The target was a CheY-like receiver domain-containing protein from Acidobacteriaceae.

Target sequence: MRPKKVILCVNNNEQELSVLRFMLMTNGYRVLSASNGHEAIAIFANAPQVDLVLADTTMPGMNGVQFAERLKRVRYHAPTILLGDAQAMNGDIHVADAVLARKNCSSQELLERIKVMSARKRGPRKGAMRMPPMEQLAAAS

Starting minibinder sequence: QFFFFDFSSSGSGKEDILRQLAILEELMEQMERLYRKGLISKKTFEEQKKSFREQVSKLWDKLMQ

Backbone model:
């Protein structure tokens, strides 16, 4: 049995989260859900594995950029996709691995991005994985 | 044998999307139970899962408009 990839979905819109969760589950993913950035950080810090984070940019109390910055302080990196409105997030969006505009974000485009980014490419690049030996830190909440 | 219920005339709103999602979730649970009990074949199970994936993708596309 092959282990399923684990996607952490962070979105305060209950409707979007429900559809997104079901869509990912039917495509063979395990899904962890959070309705805000603080909850998501706690889940991410305590989960055995998160292969990709998909977060809405308009989270209460912590926007998507702030959330992505907080995730970098947890010991391991998970690819992060920010889903946002057309008014482009203000701030240092380079902390996320991809930014998708909510308008025209088809299921096909989203699922393809998740498939590629969660696959953990161990590229033909020499020394591509420069991460130090695993240092497992509790999350910096 | 009909594990498919289609309200693709979704017309008017996001509340309709939630209703369709709930129906799809219930139907998928029933299908999984039948498969675990050996009452439907693996081929039928996979074909129905594909149909559910297509329907949920349409719900997402409507939600993102």
């Amino acid at each position: 049995m092959r282990p399923k990839k684990v996607i952490l979905c962070v979105n305060n819109n209950e409707q979007e989260l429900s559809v997104l969760r079901f869509m990912l589950m039917t495509n063979g993913y395990r899904v962890l859900s959070a309705s805000n950035g603080h909850e998501a950080i706690a889940i991410f810090a305590n989960a055995p594995q998160v292969d990709l984070v998909l977060a809405d940019t308009t989270m209460p109390g912590m926007n998507g950029v702030q959330f992505a910055e907080r995730l970098k302080r947890v010991r391991y990196h998970a690819p992060t996709i920010l889903l946002g409105d057309a008014q482009a997030m203000n701030g240092d969006i380079h902390v996320a691995d991809a930014v998708l505009a909510r308008k025209n974000c088809s299921s096909q485009e989203l699922l393809e991005r998740i498939k590629v980014m969660s696959a953990r490419k161990r590229g033909p690049r020499k020394g591509a994985m420069r991460m130090p030996p695993m240092e497992q830190l509790a999350a910096a909440s | 044998q009909f594990f498919f219920f289609d309200f693709s005339s979704s017309g008017s709103g996001k509340e309709d999307i939630l209703r369709q999602l709930a129906i799809l979730e219930e139907l998928m649970e029933q299908m999984e139970r039948l498969y675990r009990k050996g009452l439907i074949s693996k081929k039928t199970f996979e074909e129905q899962k594909k149909s559910f994936r297509e329907q949920v993708s349409k719900l997402w596309d409507k939600l993102m408009q």

All structures and outcomes below reflect how a prediction model saw the interface, and none was measured in a laboratory.

## Trial 1: S57A

The substitution S57A, in binder helix 2, left the prediction about level with the starting design, which remained the baseline. Serine had only grazed target M23, S107 and L111, and alanine grazed just the first two. Neither small side chain appeared to reach far enough to contribute much.

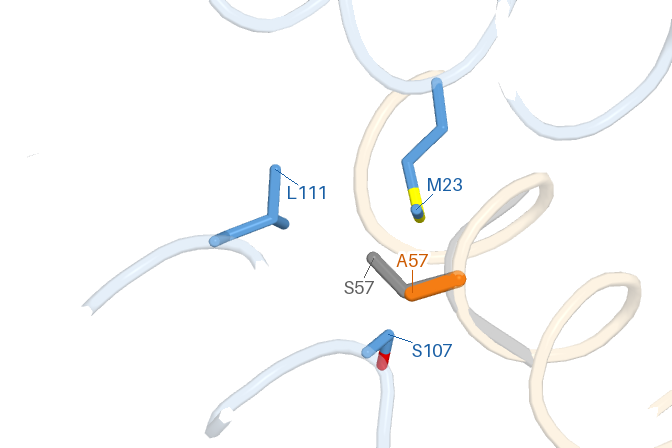
S57A beside target M23, S107 and L111, with the old side chain in gray, the new one in orange and target residues in blue. Throughout, dashed lines are the polar contacts of just the one model drawn; the text goes by what most predictions agree on, which may be fewer bonds.

## Trial 2: L21F

L21F, in binder helix 1, was predicted to diminish binding and was not kept. Leucine had rested against target S18, V19 and F22, whereas phenylalanine retained only V19. Binder K14 and L63 also lost their packing against target Q15 and E16, respectively, although binder D61 gained contact with target S106. The rigid ring probably fitted this surface less well than an aliphatic chain.

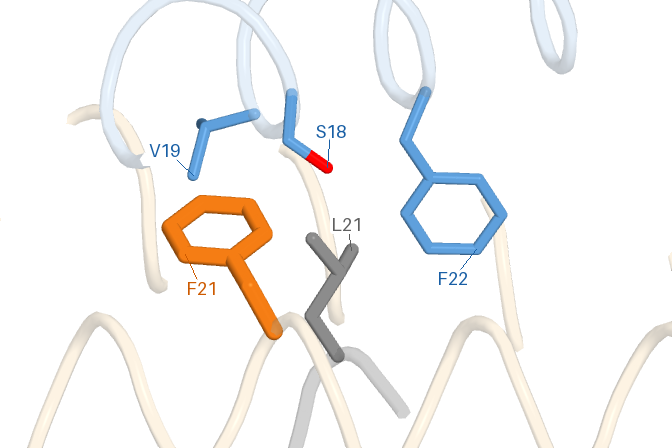
L21F with target S18, V19 and F22.

## Trial 3: S57Y

With S57Y in helix 2, the design came out ahead in the prediction and became the baseline. Tyrosine packed against target M23, S107 and L111, which serine had scarcely reached, and formed a hydrogen bond with target N27. Since alanine had changed little, the benefit plausibly came from a ring large enough to cover the nonpolar patch, tipped with a hydroxyl suited to its polar edge.

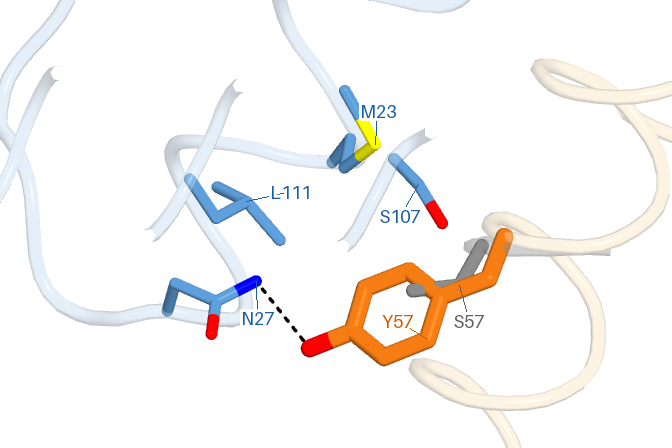
S57Y with target M23, N27, S107 and L111.

## Trial 4: V56M

The helix 2 substitution V56M was far inferior by the score and was discarded. Valine had sat against target F22 and M23. The methionine variant could not be placed on the target with confidence, so its contacts offered no explanation. One possibility was that the longer side chain lacked room at the interface.

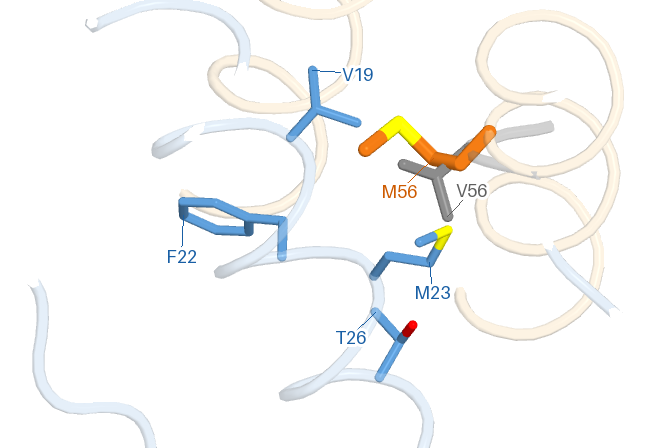
V56M with target V19, F22, M23 and T26.

## Trial 5: R53Q and V56A

Together, R53Q and V56A in helix 2 were expected to enhance affinity, and both entered the baseline. Glutamine preserved arginine's packing against target T26 and its hydrogen bond to that residue's backbone. It gave up contact with target N27 but added a hydrogen bond to the T26 side chain. Alanine stayed against target F22 while losing M23.

Elsewhere, binder L18, F52 and W60 gained contacts with target E14, F22 and E16, respectively. The smaller side chains may have let the binder settle closer, but neither substitution was tested alone, so the credit could not be assigned.

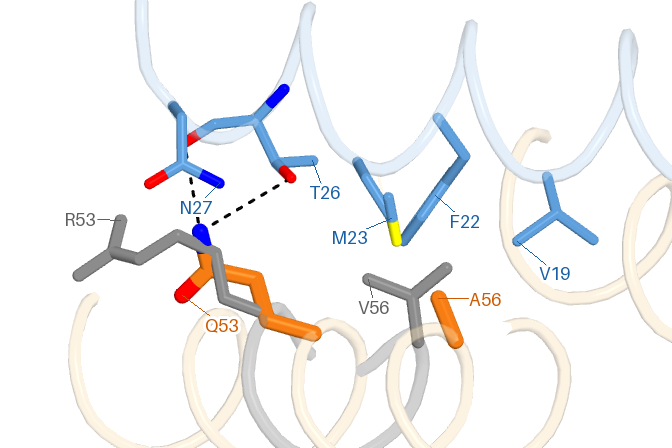
R53Q and V56A with target V19, F22, M23, T26 and N27.

## Trial 6: L21P and K43E

Pairing L21P in helix 1 with K43E in helix 2 put the design behind in the prediction, and neither was retained. Proline kept leucine's contacts with target S18 and V19 but lost F22. Binder position 43 had no persistent target contact with either charge.

Binder K14 lost its backbone hydrogen bond to target Q15, and binder I17 and L18 stopped packing against target Q15 and E14, respectively. New contacts, from binder E25 and E29 to target M25 and from binder A56 to target M23, did not compensate. Proline cannot donate a helical backbone hydrogen bond and may have distorted helix 1, although this trial did not separate the two substitutions.

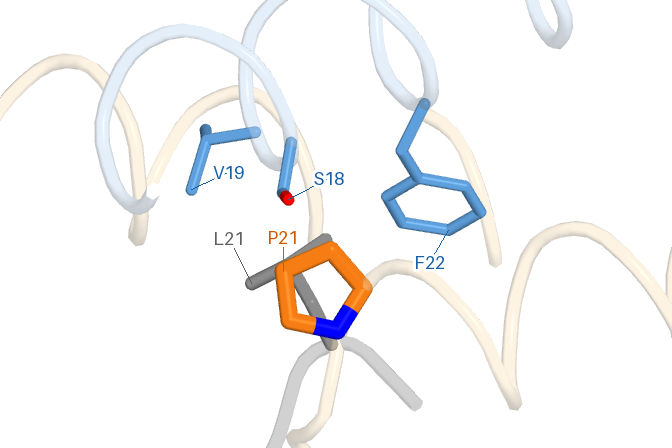
L21P with target S18, V19 and F22.

## Trial 7: L21P

On its own, L21P was predicted to diminish binding, so the baseline stood. Here proline touched target S18, V19 and F22, just as leucine had. However, binder K14 and I17 lost their hold on target Q15, including the backbone hydrogen bond, while binder E25, A56 and L59 picked up target M25, M23 and V19, respectively. Proline was thus sufficient for a predicted loss, probably because it disturbed the preceding turns of the helix even when its own contacts survived.

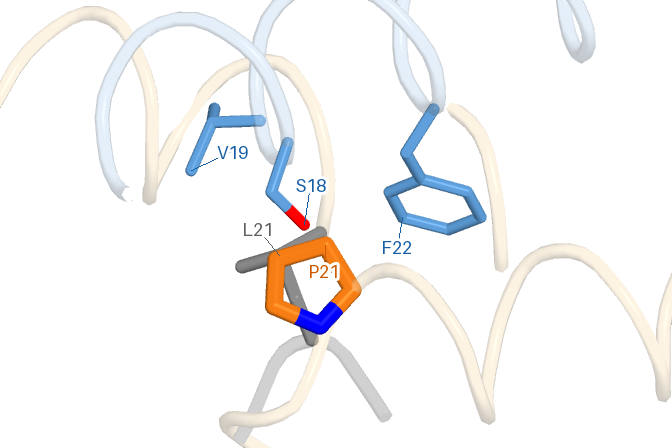
L21P beside target S18, V19 and F22.

## Trial 8: L21P and A22K

The helix 1 combination of L21P and A22K was inferior by the score and was set aside. Lysine formed a salt bridge with target E14, where alanine had made no lasting contact. Proline kept target S18 and V19 but lost F22, and binder K14 and I17 again parted from target Q15 as contacts with target M23 and M25 appeared. The added charge pair apparently could not offset the disturbance associated with proline.

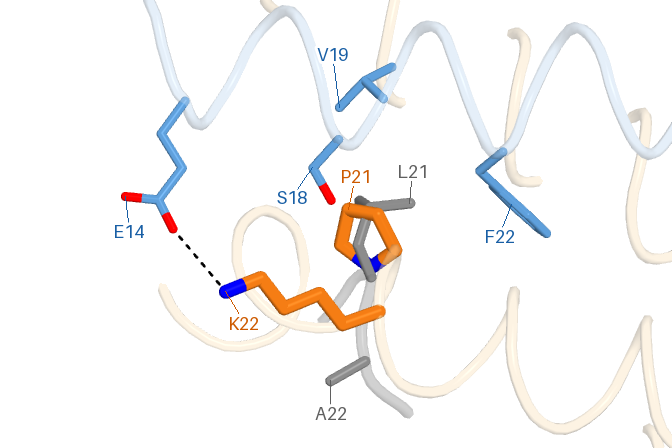
L21P and A22K with target E14, S18, V19 and F22.

## Trial 9: Q20D

Q20D, in helix 1, was expected to reduce affinity and was not adopted. Neither glutamine nor aspartate engaged the target consistently, and the only change was new packing of binder L59 against target V19. The contacts therefore did not explain the result. Aspartate's low helix propensity was one possible cause.

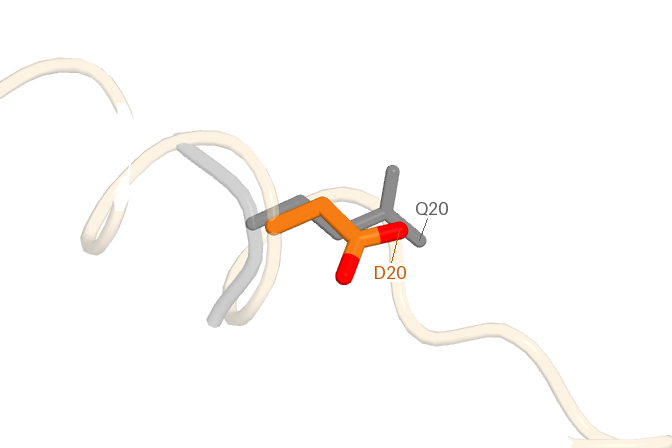
Q20D, with no target residue near enough to be drawn.

## Trial 10: A22K

A22K alone left predicted binding essentially unchanged, and the baseline kept alanine. Neither residue at this helix 1 position held a stable target contact, although binder K49 gained packing against target T26. The salt bridge to target E14 from trial 8 did not recur, suggesting that it had depended on the geometry of the proline-containing helix.

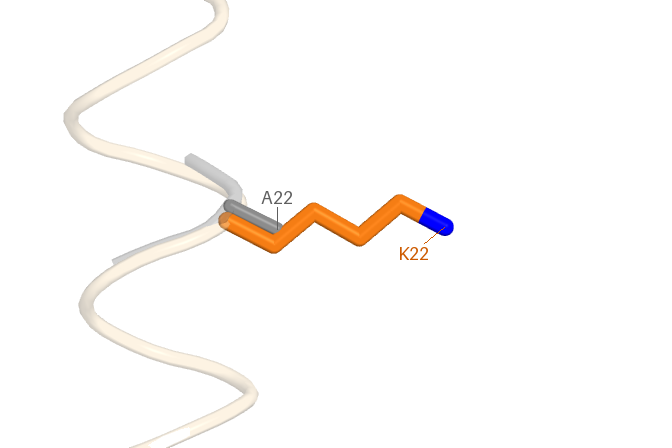
A22K, with no target residue within drawing range.

## Trial 11: F52I

F52I, in helix 2, was predicted to boost binding and was carried into the baseline. Isoleucine lay against target F22, as phenylalanine had. Binder K49 gained a hydrogen bond to the backbone of target T26, and binder L59 gained packing against target V19, while binder Q53 lost its hydrogen bond to the T26 side chain. The more compact residue may have improved the seating of helix 2 while preserving the hydrophobic contact.

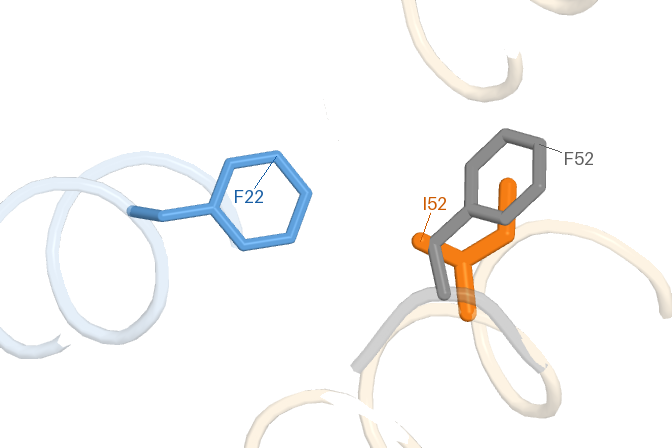
F52I with target F22.

## Trial 12: A56M

The design carrying A56M in helix 2 came out far behind in the prediction and was dropped. Methionine reached target M23 in addition to alanine's partner, F22, and binder Q53 regained its hydrogen bond to the side chain of target T26. However, binder M28 and L59 lost their packing against target T26 and V19, respectively, and binder D61 lost a hydrogen bond to target S107. Taken with trial 4, this suggested that a long side chain at position 56 wedged the surrounding interface apart.

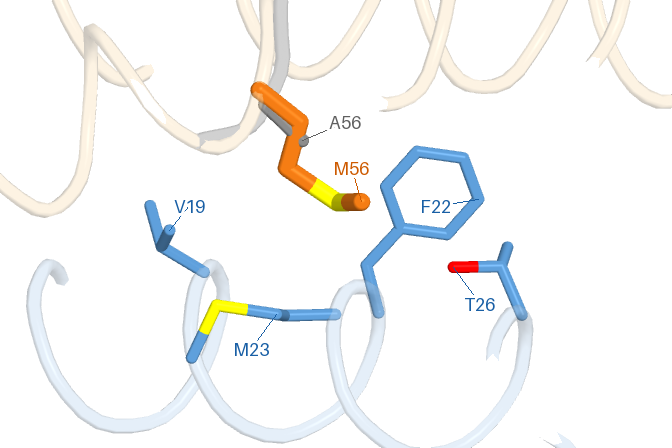
A56M with target V19, F22, M23 and T26.

## Trial 13: L21M

By the score, L21M in helix 1 was comparable to the baseline, which was retained. Methionine covered target S18, V19 and F22, as leucine had. Binder K49 and Q53 added contacts with target T26, while binder L24 lost target F22. A flexible, helix-compatible hydrophobic residue seemed able to stand in for leucine where phenylalanine and proline had not.

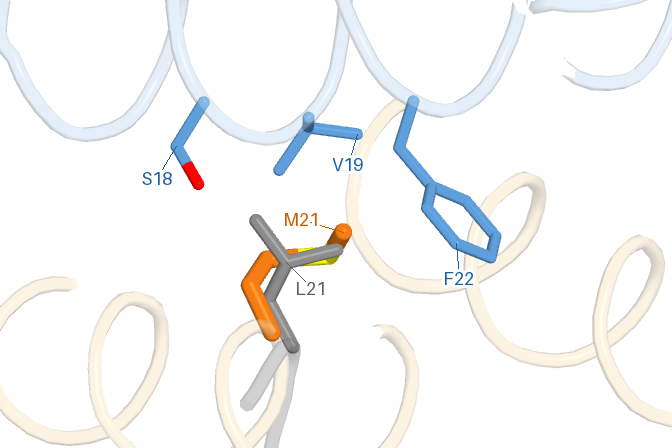
L21M with target S18, V19 and F22.

## Trial 14: L18M

No appreciable change in affinity was expected from L18M in helix 1, and it was not carried forward. Methionine kept leucine's contact with target Q15 and extended to target S18, while binder D61 lost a hydrogen bond to target S107. Extra reach across these polar residues appeared to bring no net benefit.

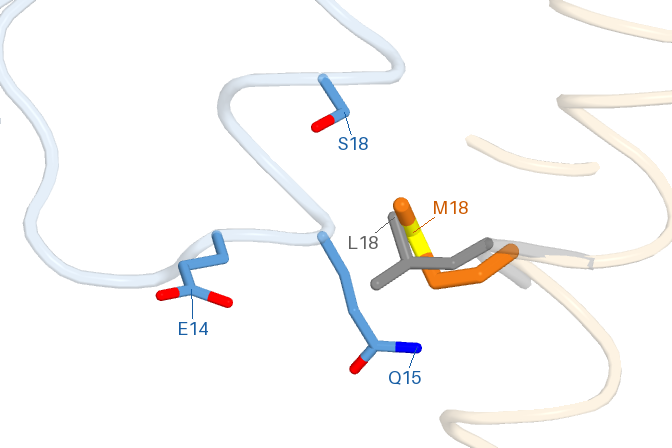
L18M with target E14, Q15 and S18.

## Trial 15: L63R

L63R, near the end of helix 2, was inferior by the score, so leucine stayed. Leucine had packed against target Q15, E16 and V19. Arginine kept only E16, with no salt bridge, and added a hydrogen bond to the backbone of target C105. Binder M64 also lost target E16 and C105, and binder D61 lost a hydrogen bond to target S107. The new polar interaction probably did not repay the lost packing.

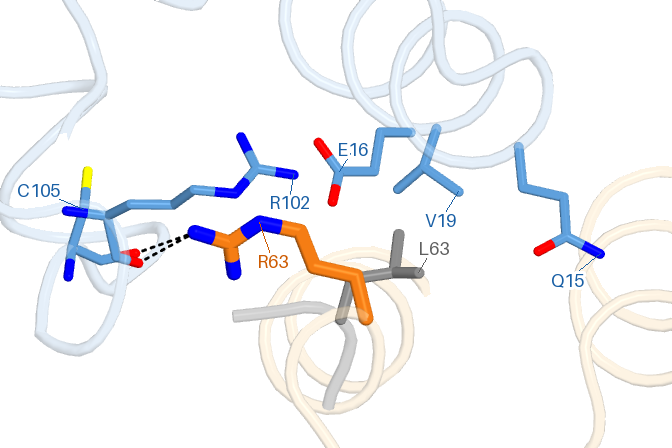
L63R with target Q15, E16, V19, R102 and C105.

## Trial 16: I52F and L59H

Combining I52F and L59H in helix 2 was expected to reduce affinity, and the baseline was unchanged. The two positions kept their respective partners, target F22 and V19. Binder E25 gained a salt bridge with target R21, and both E25 and binder E29 reached target M25. Against this, the hydrogen bonds from binder K14 to target Q15 and from binder K49 to target T26 disappeared, as did packing of binder M28 against target F22. Reversing trial 11 plausibly contributed to the loss, leaving the effect of histidine unresolved.

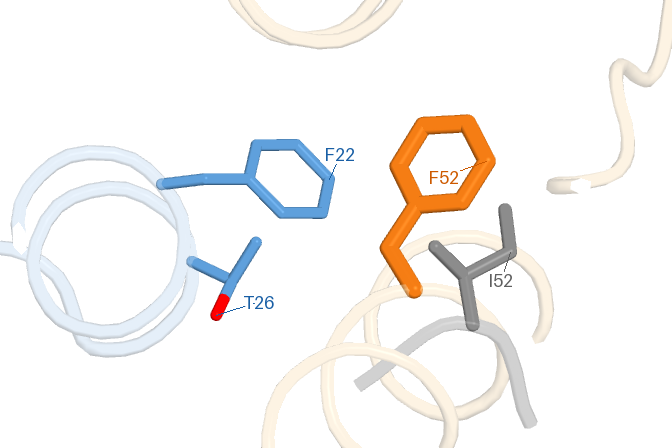
I52F with target F22 and T26.

## Trial 17: I17T

I17T, in helix 1, came out about even in the prediction and was not kept. Isoleucine had only brushed target Q15 and V19, whereas threonine packed against Q15. This position appeared peripheral enough to accept either branched side chain, polar or nonpolar.

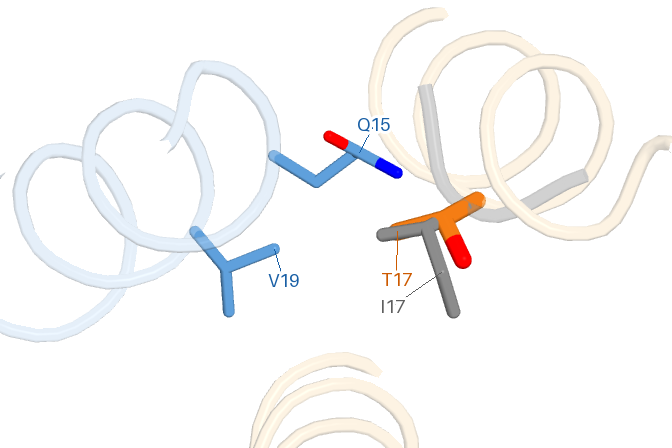
I17T with target Q15 and V19.

## Final design and predicted preferences

The best design was the baseline established in trial 11, carrying F52I, R53Q, V56A and S57Y. It was far superior to the starting design by the score, and its interface was predicted with confidence.

Final sequence: QFFFFDFSSSGSGKEDILRQLAILEELMEQMERLYRKGLISKKTFEEQKKSIQEQAYKLWDKLMQ

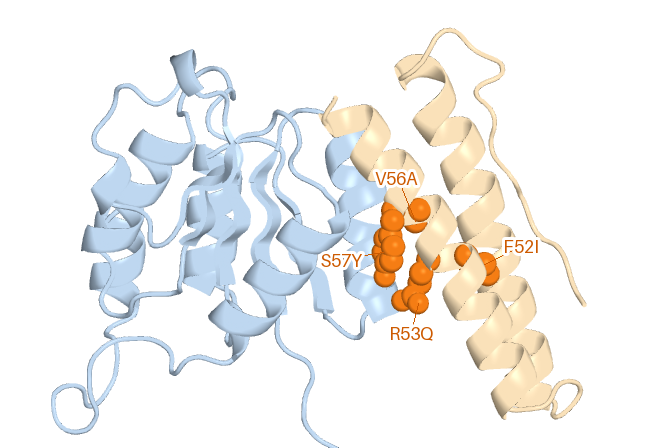
The final complex, with the target in pale blue, the binder in pale orange and side chains that differ from the start as orange spheres.

The predictions favored a binder whose two helices covered the hydrophobic surface around target V19, F22 and M23. Binder W60 reached across target E16, V19, L20, M23, L83, S107 and L110 and hydrogen-bonded to the backbone of C105. Beside it, binder D61 bonded to target S107, and binder M64 lay against target E16, R102 and C105. On helix 1, binder K14 held target Q15, while binder L24, E25 and M28 gathered around target F22. None of these binder positions was varied, so their importance was inferred from contacts alone.

Among the binder positions tested, the predictions favored tyrosine at 57, combining packing with a hydrogen bond to target N27, and isoleucine over phenylalanine at 52. They favored a small residue at 56, with alanine preferred in combination with glutamine at 53, which bonded to target T26. Leucine or methionine suited position 21, and leucine suited 63. They disfavored methionine at 56 most strongly, and also proline or phenylalanine at 21, aspartate at 20 and arginine at 63. Overall, the predictions favored added bulk where it appeared to fill unused space, and did not reward a new salt bridge or hydrogen bond that came with a disturbed helix or lost hydrophobic packing at the substituted position.